Student: The target is the DUF4216 domain-containing protein from Dendrobium catenatum: MRKVKTWPIYIVNGFRFHTKSWSEGRKTENCGVCVSGNTHEEDECDYYDILNEVLDLEYTGEDENFVCLFNCQWYDTVQNRGTRVHPVYGLVDIKHSRRYGKFDPFVLASQAIQVYFSKYPSGRRDKQDWLAVIKIKARGIIDQ

The starting nanobody, numbered sequentially along its chain, is: EVQLVESGGGLVQAGGSLRLSCVASGIDSSRFALAWYRQPPGNERDWVATIIGSLPADADSVKGRFTVSRDNAKNTLYLQMNSLEPEDTATYYCWDIFNNIWGQGTLVTVSS

Folding the sequences together gives this model.
């Protein structure tokens, strides 16, 4: 017998993820997800999402194991269309209004990294509709 | 060990319908997360639809035309494909997400 439980908040790998609906109207939406495209064969490629649902699947087995999936909405990953990297500072931007429906929305929670999408000041016309991506380090790892 | 066998592919005229089946068998046939992918000739595999328990999701390119479903009693994943277009021509694969197991595929050819 299989059950699907949903959560508005999920803690994994030192990250505290919030669904978009839980984040409603708060100062910032803490529903950002990054999935590394690291493969054994190619360059690492990062993909960015909004977390819509946390699905906790009760896996029938000896120890009553659970598998957690994130139901996500992908941002457009095409360089300079929906995602861009600043050539000098290395900052990553995503275009808030562009979505990508070609990828499977279900992501293993264990593979997710939390990110924060920050608005630019309204006076930056070149940043209109763009959000800055800020990666959050888990477990107190300090990168300088 | 899980095995996946796709069937139901074939030649169909544009506007037609097909129903693909993927029968899962093996030691743990109670897999909860199953997906359909397709590989058009000369292209990469593209996501088509996934079902998690009873919760479906589908790609924008097939939304409204394809329906993924599962019969748990038969351990069978289905893809109902309606209003087929020549661009739907591909080999369709079933994927068990947890075990990372693919079927061998079933060819769908849509003629204009």
């Amino acid at each position: 017998m299989r059950k699907v439980k949903t959560w508005p908040i999920y803690i994994v790998n030192g990250f505290r993820f919030h669904t978009k609906s839980w984040s409603e109207g708060r100062k910032t939406e803490n529903c950002g997800v990054c999935v590394s495209g690291n493969t054994h064969e190619e360059d690492e490629c990062d993909y960015y999402d909004i977390l819509n649902e946390v699905l906790d699947l009760e896996y029938t087995g000896e120890d009553e194991n659970f598998v957690c999936l994130f139901n996500c909405q992908w941002y457009d990953t095409v360089q300079n269309r929906g995602t861009r990297v600043h050539p000098v500072y290395g900052l990553v931007d995503i275009k808030h209004s562009r979505r990508y429906g070609k990828f499977d929305p279900f992501v293993l929670a264990s593979q997710a990294i939390q990110v924060y999408f920050s608005k630019y000041p309204s006076g930056r016309r070149d940043k209109q509709d763009w959000l800055a991506v800020i990666k959050i380090k888990a477990r107190g790892i300090i990168d300088q | 060990e899980v095995q996946l066998v796709e069937s139901g592919g074939g030649l169909v005229q544009a506007g037609g319908s097909l129903r693909l089946s993927c029968v899962a068998s093996g030691i743990d046939s109670s897999r909860f997360a199953l997906a359909w992918y397709r590989q058009p000739p000369g292209n990469e595999r593209d996501w088509v639809a996934t079902i998690i328990g009873s919760l479906p999701a589908d790609a924008d390119s097939v939304k409204g035309r394809f329906t993924v479903s599962r019969d748990n009693a038969k351990n069978t994943l289905y893809l109902q494909m309606n209003s087929l277009e020549p661009e739907d021509t591909a080999t369709y694969y079933c994927w068990d997400i947890f075990n990372n197991i693919w079927g061998q595929g079933t060819l769908v050819t849509v003629s204009s």

Tutor: Every structure and outcome here comes from a prediction model rather than a measurement, so real binding may differ.

Student: What does I52V, in the binder's CDR2, do in the first round?

Tutor: Computed binding goes up. I52 rests against target L57, L69 and F106, a hydrophobic patch on the target's strands. Valine, one carbon smaller, keeps those partners and adds target L55, which suggests that it settles into the patch more comfortably. This becomes the current lead.

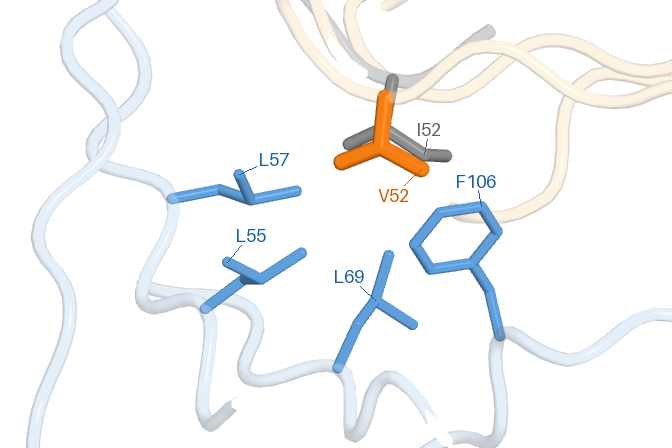
I52V beside target L55, L57, L69 and F106, with the old side chain gray, the new one orange and target residues blue. Only one of the repeated predictions is pictured each time, with dashes for its possible hydrogen bonds; the description keeps to bonds found in a majority of the models.

Student: What about S30Y/A59Y?

Tutor: It is predicted to be strongly deleterious. S30 in CDR1 only grazes target R2 and Y59, and A59 in CDR2 grazes target G101. Two large rings may be hard to accommodate at these margins, but the variant cannot be placed reliably on the target, so there are no new contacts to check.

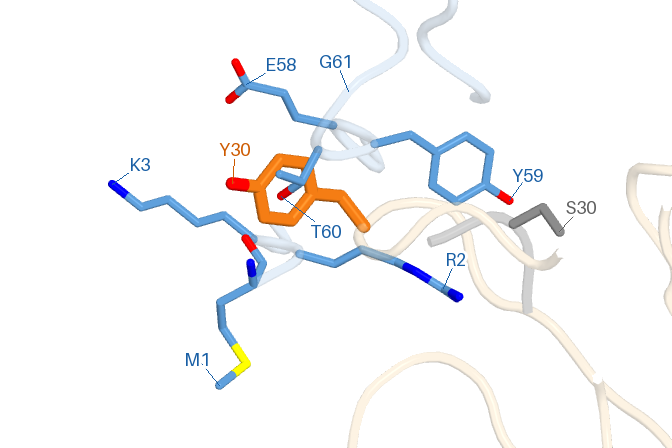
S30Y laid onto the earlier design's pose, near target R2, Y59 and T60.

Student: And A59P/F98Y?

Tutor: Computed binding falls sharply, and the binding arrangement becomes uncertain. In the current lead, F98 in CDR3 lies against target Y59 and V67. Tyrosine adds a polar hydroxyl to that largely nonpolar contact, while proline restricts the binder's backbone near target G101. Either could be responsible.

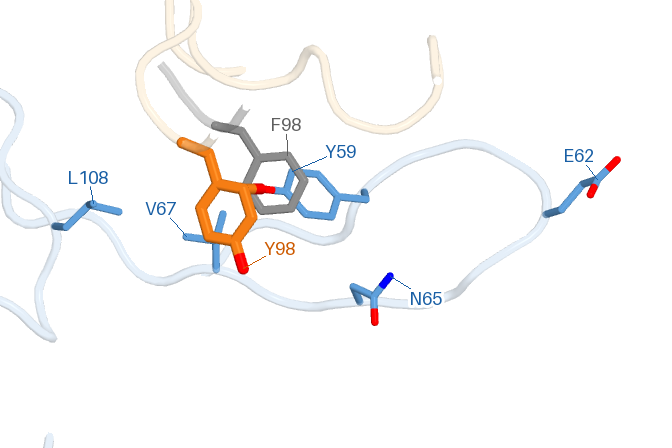
F98Y with target Y59, E62, N65, V67 and L108.

Student: How does S30M/V52I fare?

Tutor: The pair is predicted to be highly deleterious, with no dependable pose. Restoring isoleucine gives up the valine that reaches target L55. However, the starting design has a defined interface with I52 and differs from this variant only at position 30, so methionine near target R2 probably contributes to the loss.

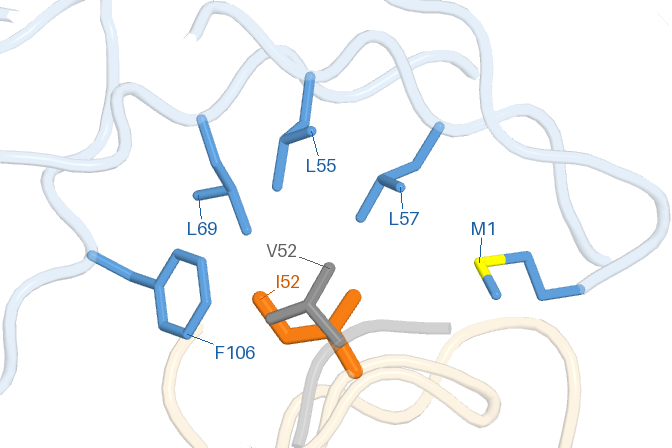
V52I among target L55, L57, L69 and F106.

Student: What happens with S30Y/A59G?

Tutor: Computed binding goes down a long way. The light contacts of binder S30 and A59 give way to a complex too uncertain to interpret. Tyrosine at 30 is shared with the second round, which makes it a suspect, but glycine could also loosen the binder's backbone beside target G101.

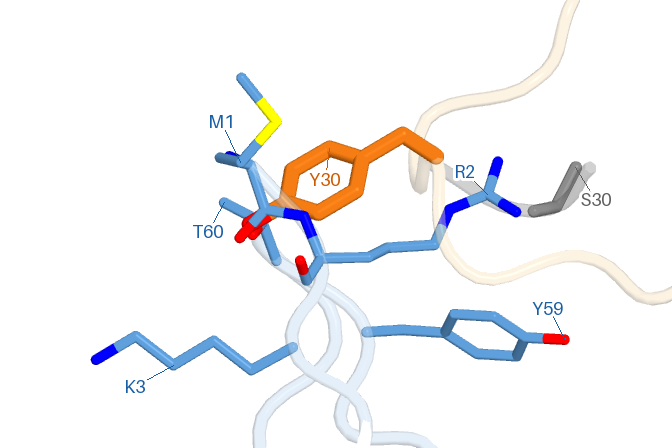
S30Y superimposed on the earlier design's pose, with target R2, K3, Y59 and T60.

Student: What comes of S30V/L55V/I97G?

Tutor: A large drop in computed binding, with no trustworthy placement. Binder L55 in CDR2 normally meets the target's own L55 and F106, and I97 in CDR3 brushes target D104. Shortening both could remove useful nonpolar surface, though their effects cannot be separated from that of S30V.

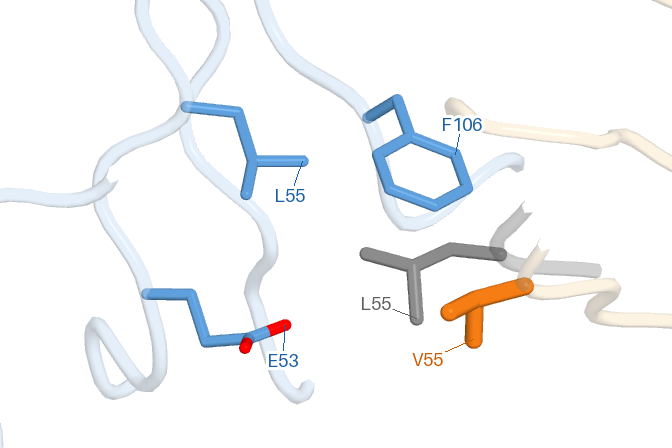
Binder L55V laid onto the earlier design's pose, near target E53, L55 and F106.

Student: And I27V/S30G/G53P?

Tutor: These are predicted to be strongly deleterious too. I27 in CDR1 has no consistent target partner, S30 is peripheral, and G53 in CDR2 only skims target V4. Those contacts explain little, and the variant has no reliable pose. Adding glycine to one loop and proline to another may alter their shapes.

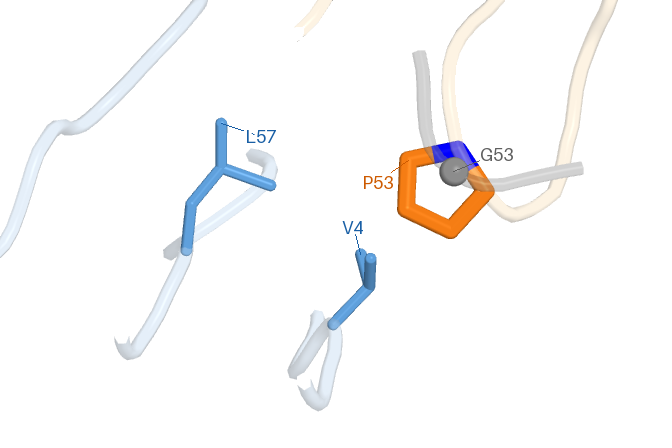
G53P on the earlier design's pose, beside target V4 and L57.

Student: What does R31I/V52D do?

Tutor: Computed binding goes down steeply, and no clear docking emerges. R31 in CDR1 has no stable contact in the current lead, whereas V52 sits among target L55, L57, L69 and F106. Aspartate would bring a charge into that patch with nothing to compensate for lost water. It is the likelier cause, although it is not tested alone.

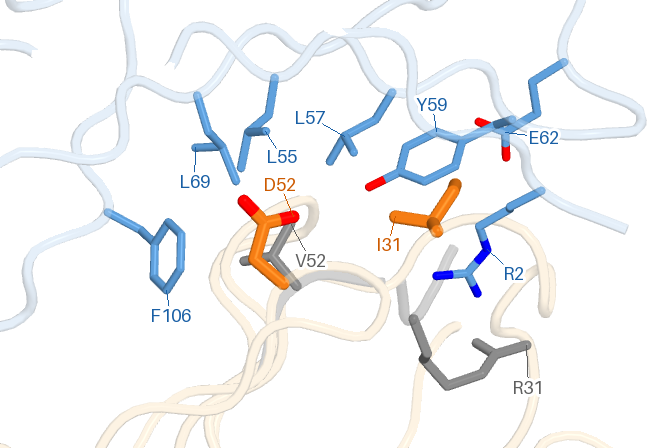
R31I/V52D overlaid on the earlier design's pose, with target L55, L57, Y59, L69 and F106.

Student: How about R31K/V52I at the same positions?

Tutor: That is predicted to be deleterious, though less severely. Neither arginine nor lysine at 31 holds a steady contact. Isoleucine keeps target L57, L69 and F106 but loses target L55, mirroring the first round and supporting a preference for valine. The current lead still carries only I52V.

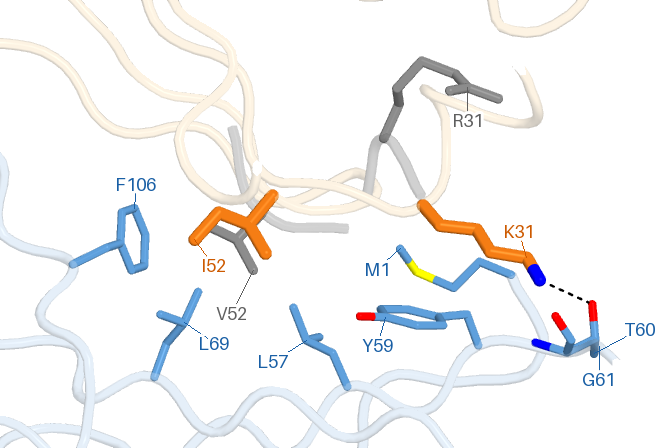
R31K/V52I with target L57, Y59, L69 and F106.

Student: What is the result of S30E/F32M/F98M?

Tutor: Together they are predicted to be beneficial. Where serine hardly reaches target R2, E30 lies against it and forms a salt bridge. M32 in CDR1 keeps the contacts that phenylalanine makes with target R2 and L57. M98 retains target Y59 and V67 and adds L57.

Methionine is nonpolar but flexible, so it may follow this surface better than a rigid ring. The charge pairing could help as well, and this round cannot divide the credit. All three changes enter the current lead.

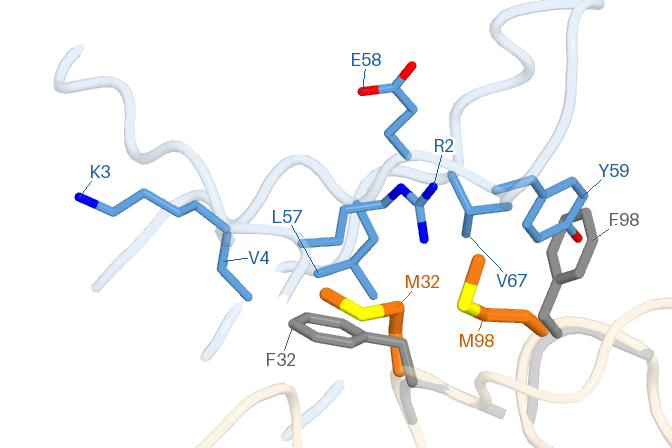
F32M/F98M with target R2, L57, Y59 and V67.

Student: What follows from D28I/T50K/A57V?

Tutor: Computed binding drops heavily, leaving no credible pose. T50 in CDR2 hydrogen-bonds to target D104 and touches F106, while binder A57 lies against target P105 and F106. D28 in CDR1 merely brushes target T60. Lysine might seem a good partner for D104, but it is much longer than threonine and may not fit. The other two changes could also matter.

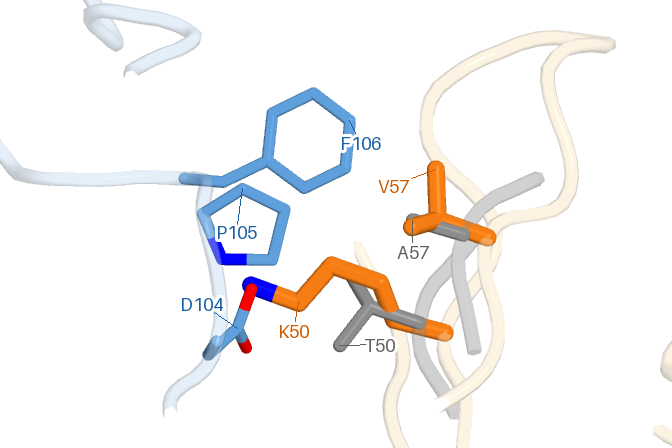
T50K/A57V placed on the earlier design's pose, beside target D104, P105 and F106.

Student: And T50L/V52G?

Tutor: It is predicted to be severely deleterious. Leucine cannot make threonine's side-chain hydrogen bond to target D104, and glycine removes the side chain that meets target L55, L57, L69 and F106. Losing neighboring polar and hydrophobic contacts is a plausible cause, but the variant's position is too uncertain to confirm it.

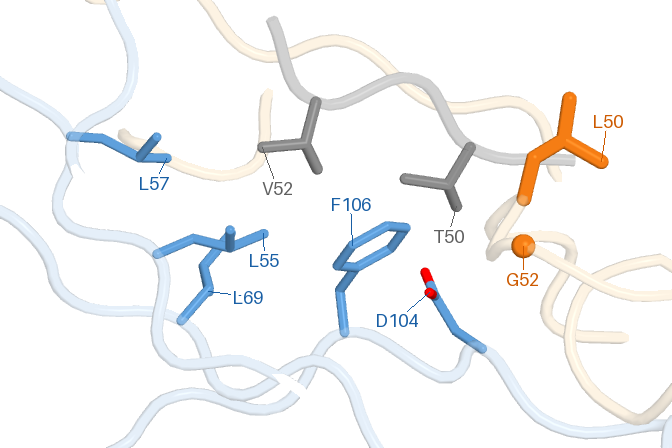
T50L/V52G on the earlier design's pose, with target L55, L57, L69, D104 and F106.

Student: How does G53V/N99I turn out?

Tutor: Computed binding goes up. V53 now rests on target V4, which glycine scarcely reaches. In CDR3, I99 meets target Y59, whereas asparagine has no regular partner. Some contacts disappear elsewhere: binder M32 leaves target R2, V52 leaves target L57, and binder L55 leaves target F106.

The added hydrophobic contacts seem to outweigh those losses, although neither change is isolated. Both join the current lead.

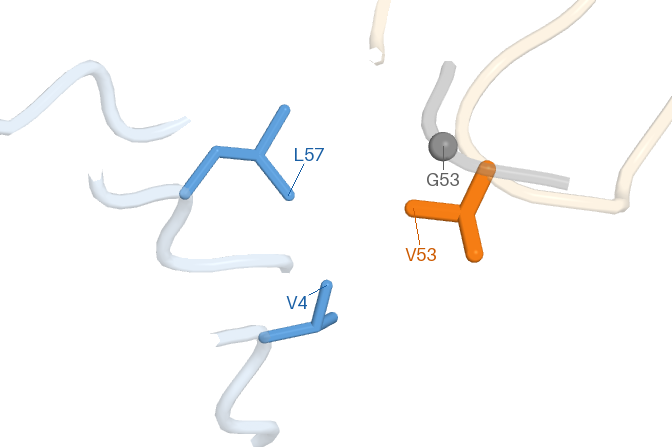
G53V next to target V4 and L57.

Student: What about E30S/M32F/M98F, which restores three starting residues?

Tutor: The reversal is predicted to be strongly deleterious, and the binder has no well-defined placement. In the current lead, M32 contacts target L57 and E58, and M98 contacts target L57, Y59 and V67. E30 no longer has a steady partner, so its earlier salt bridge is a poor explanation. That points tentatively to the methionines, but only the trio is tested.

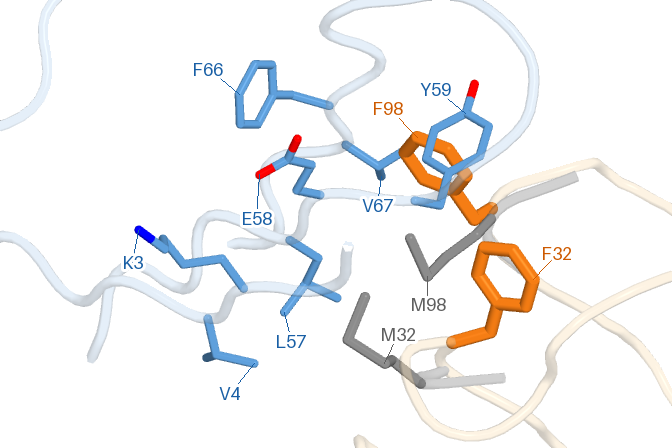
M32F/M98F laid onto the earlier design's pose, with target L57, E58, Y59 and V67.

Student: What does S29L do?

Tutor: It is predicted to be neutral. S29 in CDR1 sits against target T60, while leucine only skims T60 and G61. The larger side chain apparently finds nothing to nestle into on this loop, and the current lead keeps serine.

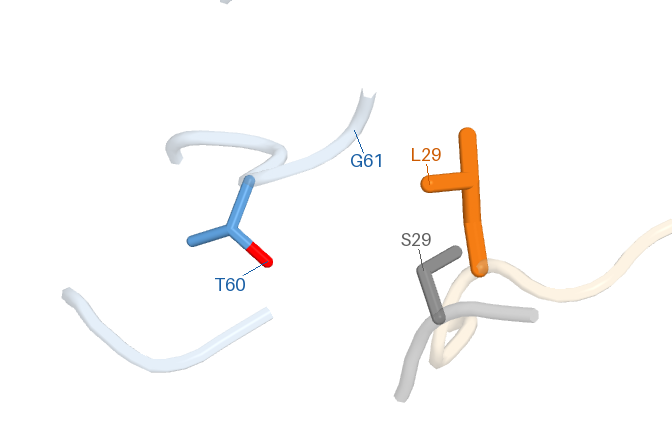
S29L beside target T60 and G61.

Student: And L55Q/A57L in the binder?

Tutor: Computed binding goes far down. Polar Q55 loses the hydrophobic contact with target L55. The new leucine at 57 keeps target P105 and adds F106. Elsewhere, binder M32 gains target R2 and Y59, and binder Y37 hydrogen-bonds to the backbone of target D104.

Against that, binder D60 loses its contact and backbone hydrogen bond with target G101, and M98 loses target L57. The pair seems to shift how the binder sits, and the new contacts do not make up for the old ones. Neither change is kept.

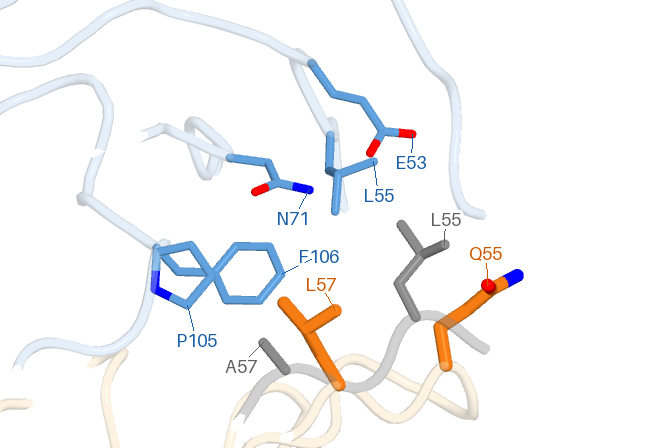
Binder L55Q/A57L with target L55, P105 and F106.

Student: Which design comes out best overall?

Tutor: The current lead, carrying S30E/F32M/I52V/G53V/F98M/N99I. Its computed binding is far above that of the start, and its modelled interface is moderately confident. Its sequence is: EVQLVESGGGLVQAGGSLRLSCVASGIDSERMALAWYRQPPGNERDWVATIVVSLPADADSVKGRFTVSRDNAKNTLYLQMNSLEPEDTATYYCWDIMINIWGQGTLVTVSS

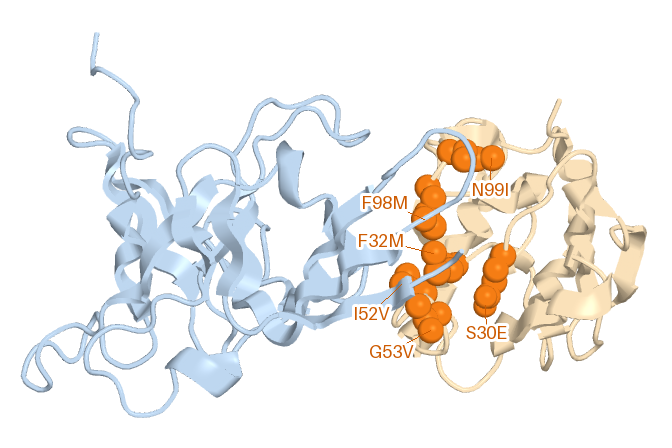
The whole final complex, with the target pale blue, the binder pale orange and side chains that differ from the start as orange spheres.

Student: So what does this target want from a binder?

Tutor: The predictions favor moderately sized nonpolar side chains over the target's hydrophobic strands. Valine at binder 52, against target L55, L69 and F106, has the most direct support. Methionines at 32 and 98 around target L57, valine at 53 on target V4 and isoleucine at 99 on target Y59 are favored as parts of groups. So is glutamate at 30, although its salt bridge does not persist.

They also favor keeping binder L55 against target L55, a small A57 against target P105, and T50 as a hydrogen-bond partner for target D104. In the framework, W47 lies along target K102 to P105 and hydrogen-bonds to D104, and binder D60 pairs its backbone with target G101, though neither is varied.

The changes to avoid, each seen only in combination, are charge or loss of the side chain at binder 52, lysine or leucine at 50, a shorter or polar residue at 55, more bulk at 57, and a return to rings at 32 and 98. Even lightly touching positions deserve care, since computed binding falls sharply in every variant that replaces A59 or puts tyrosine, methionine, valine or glycine at 30.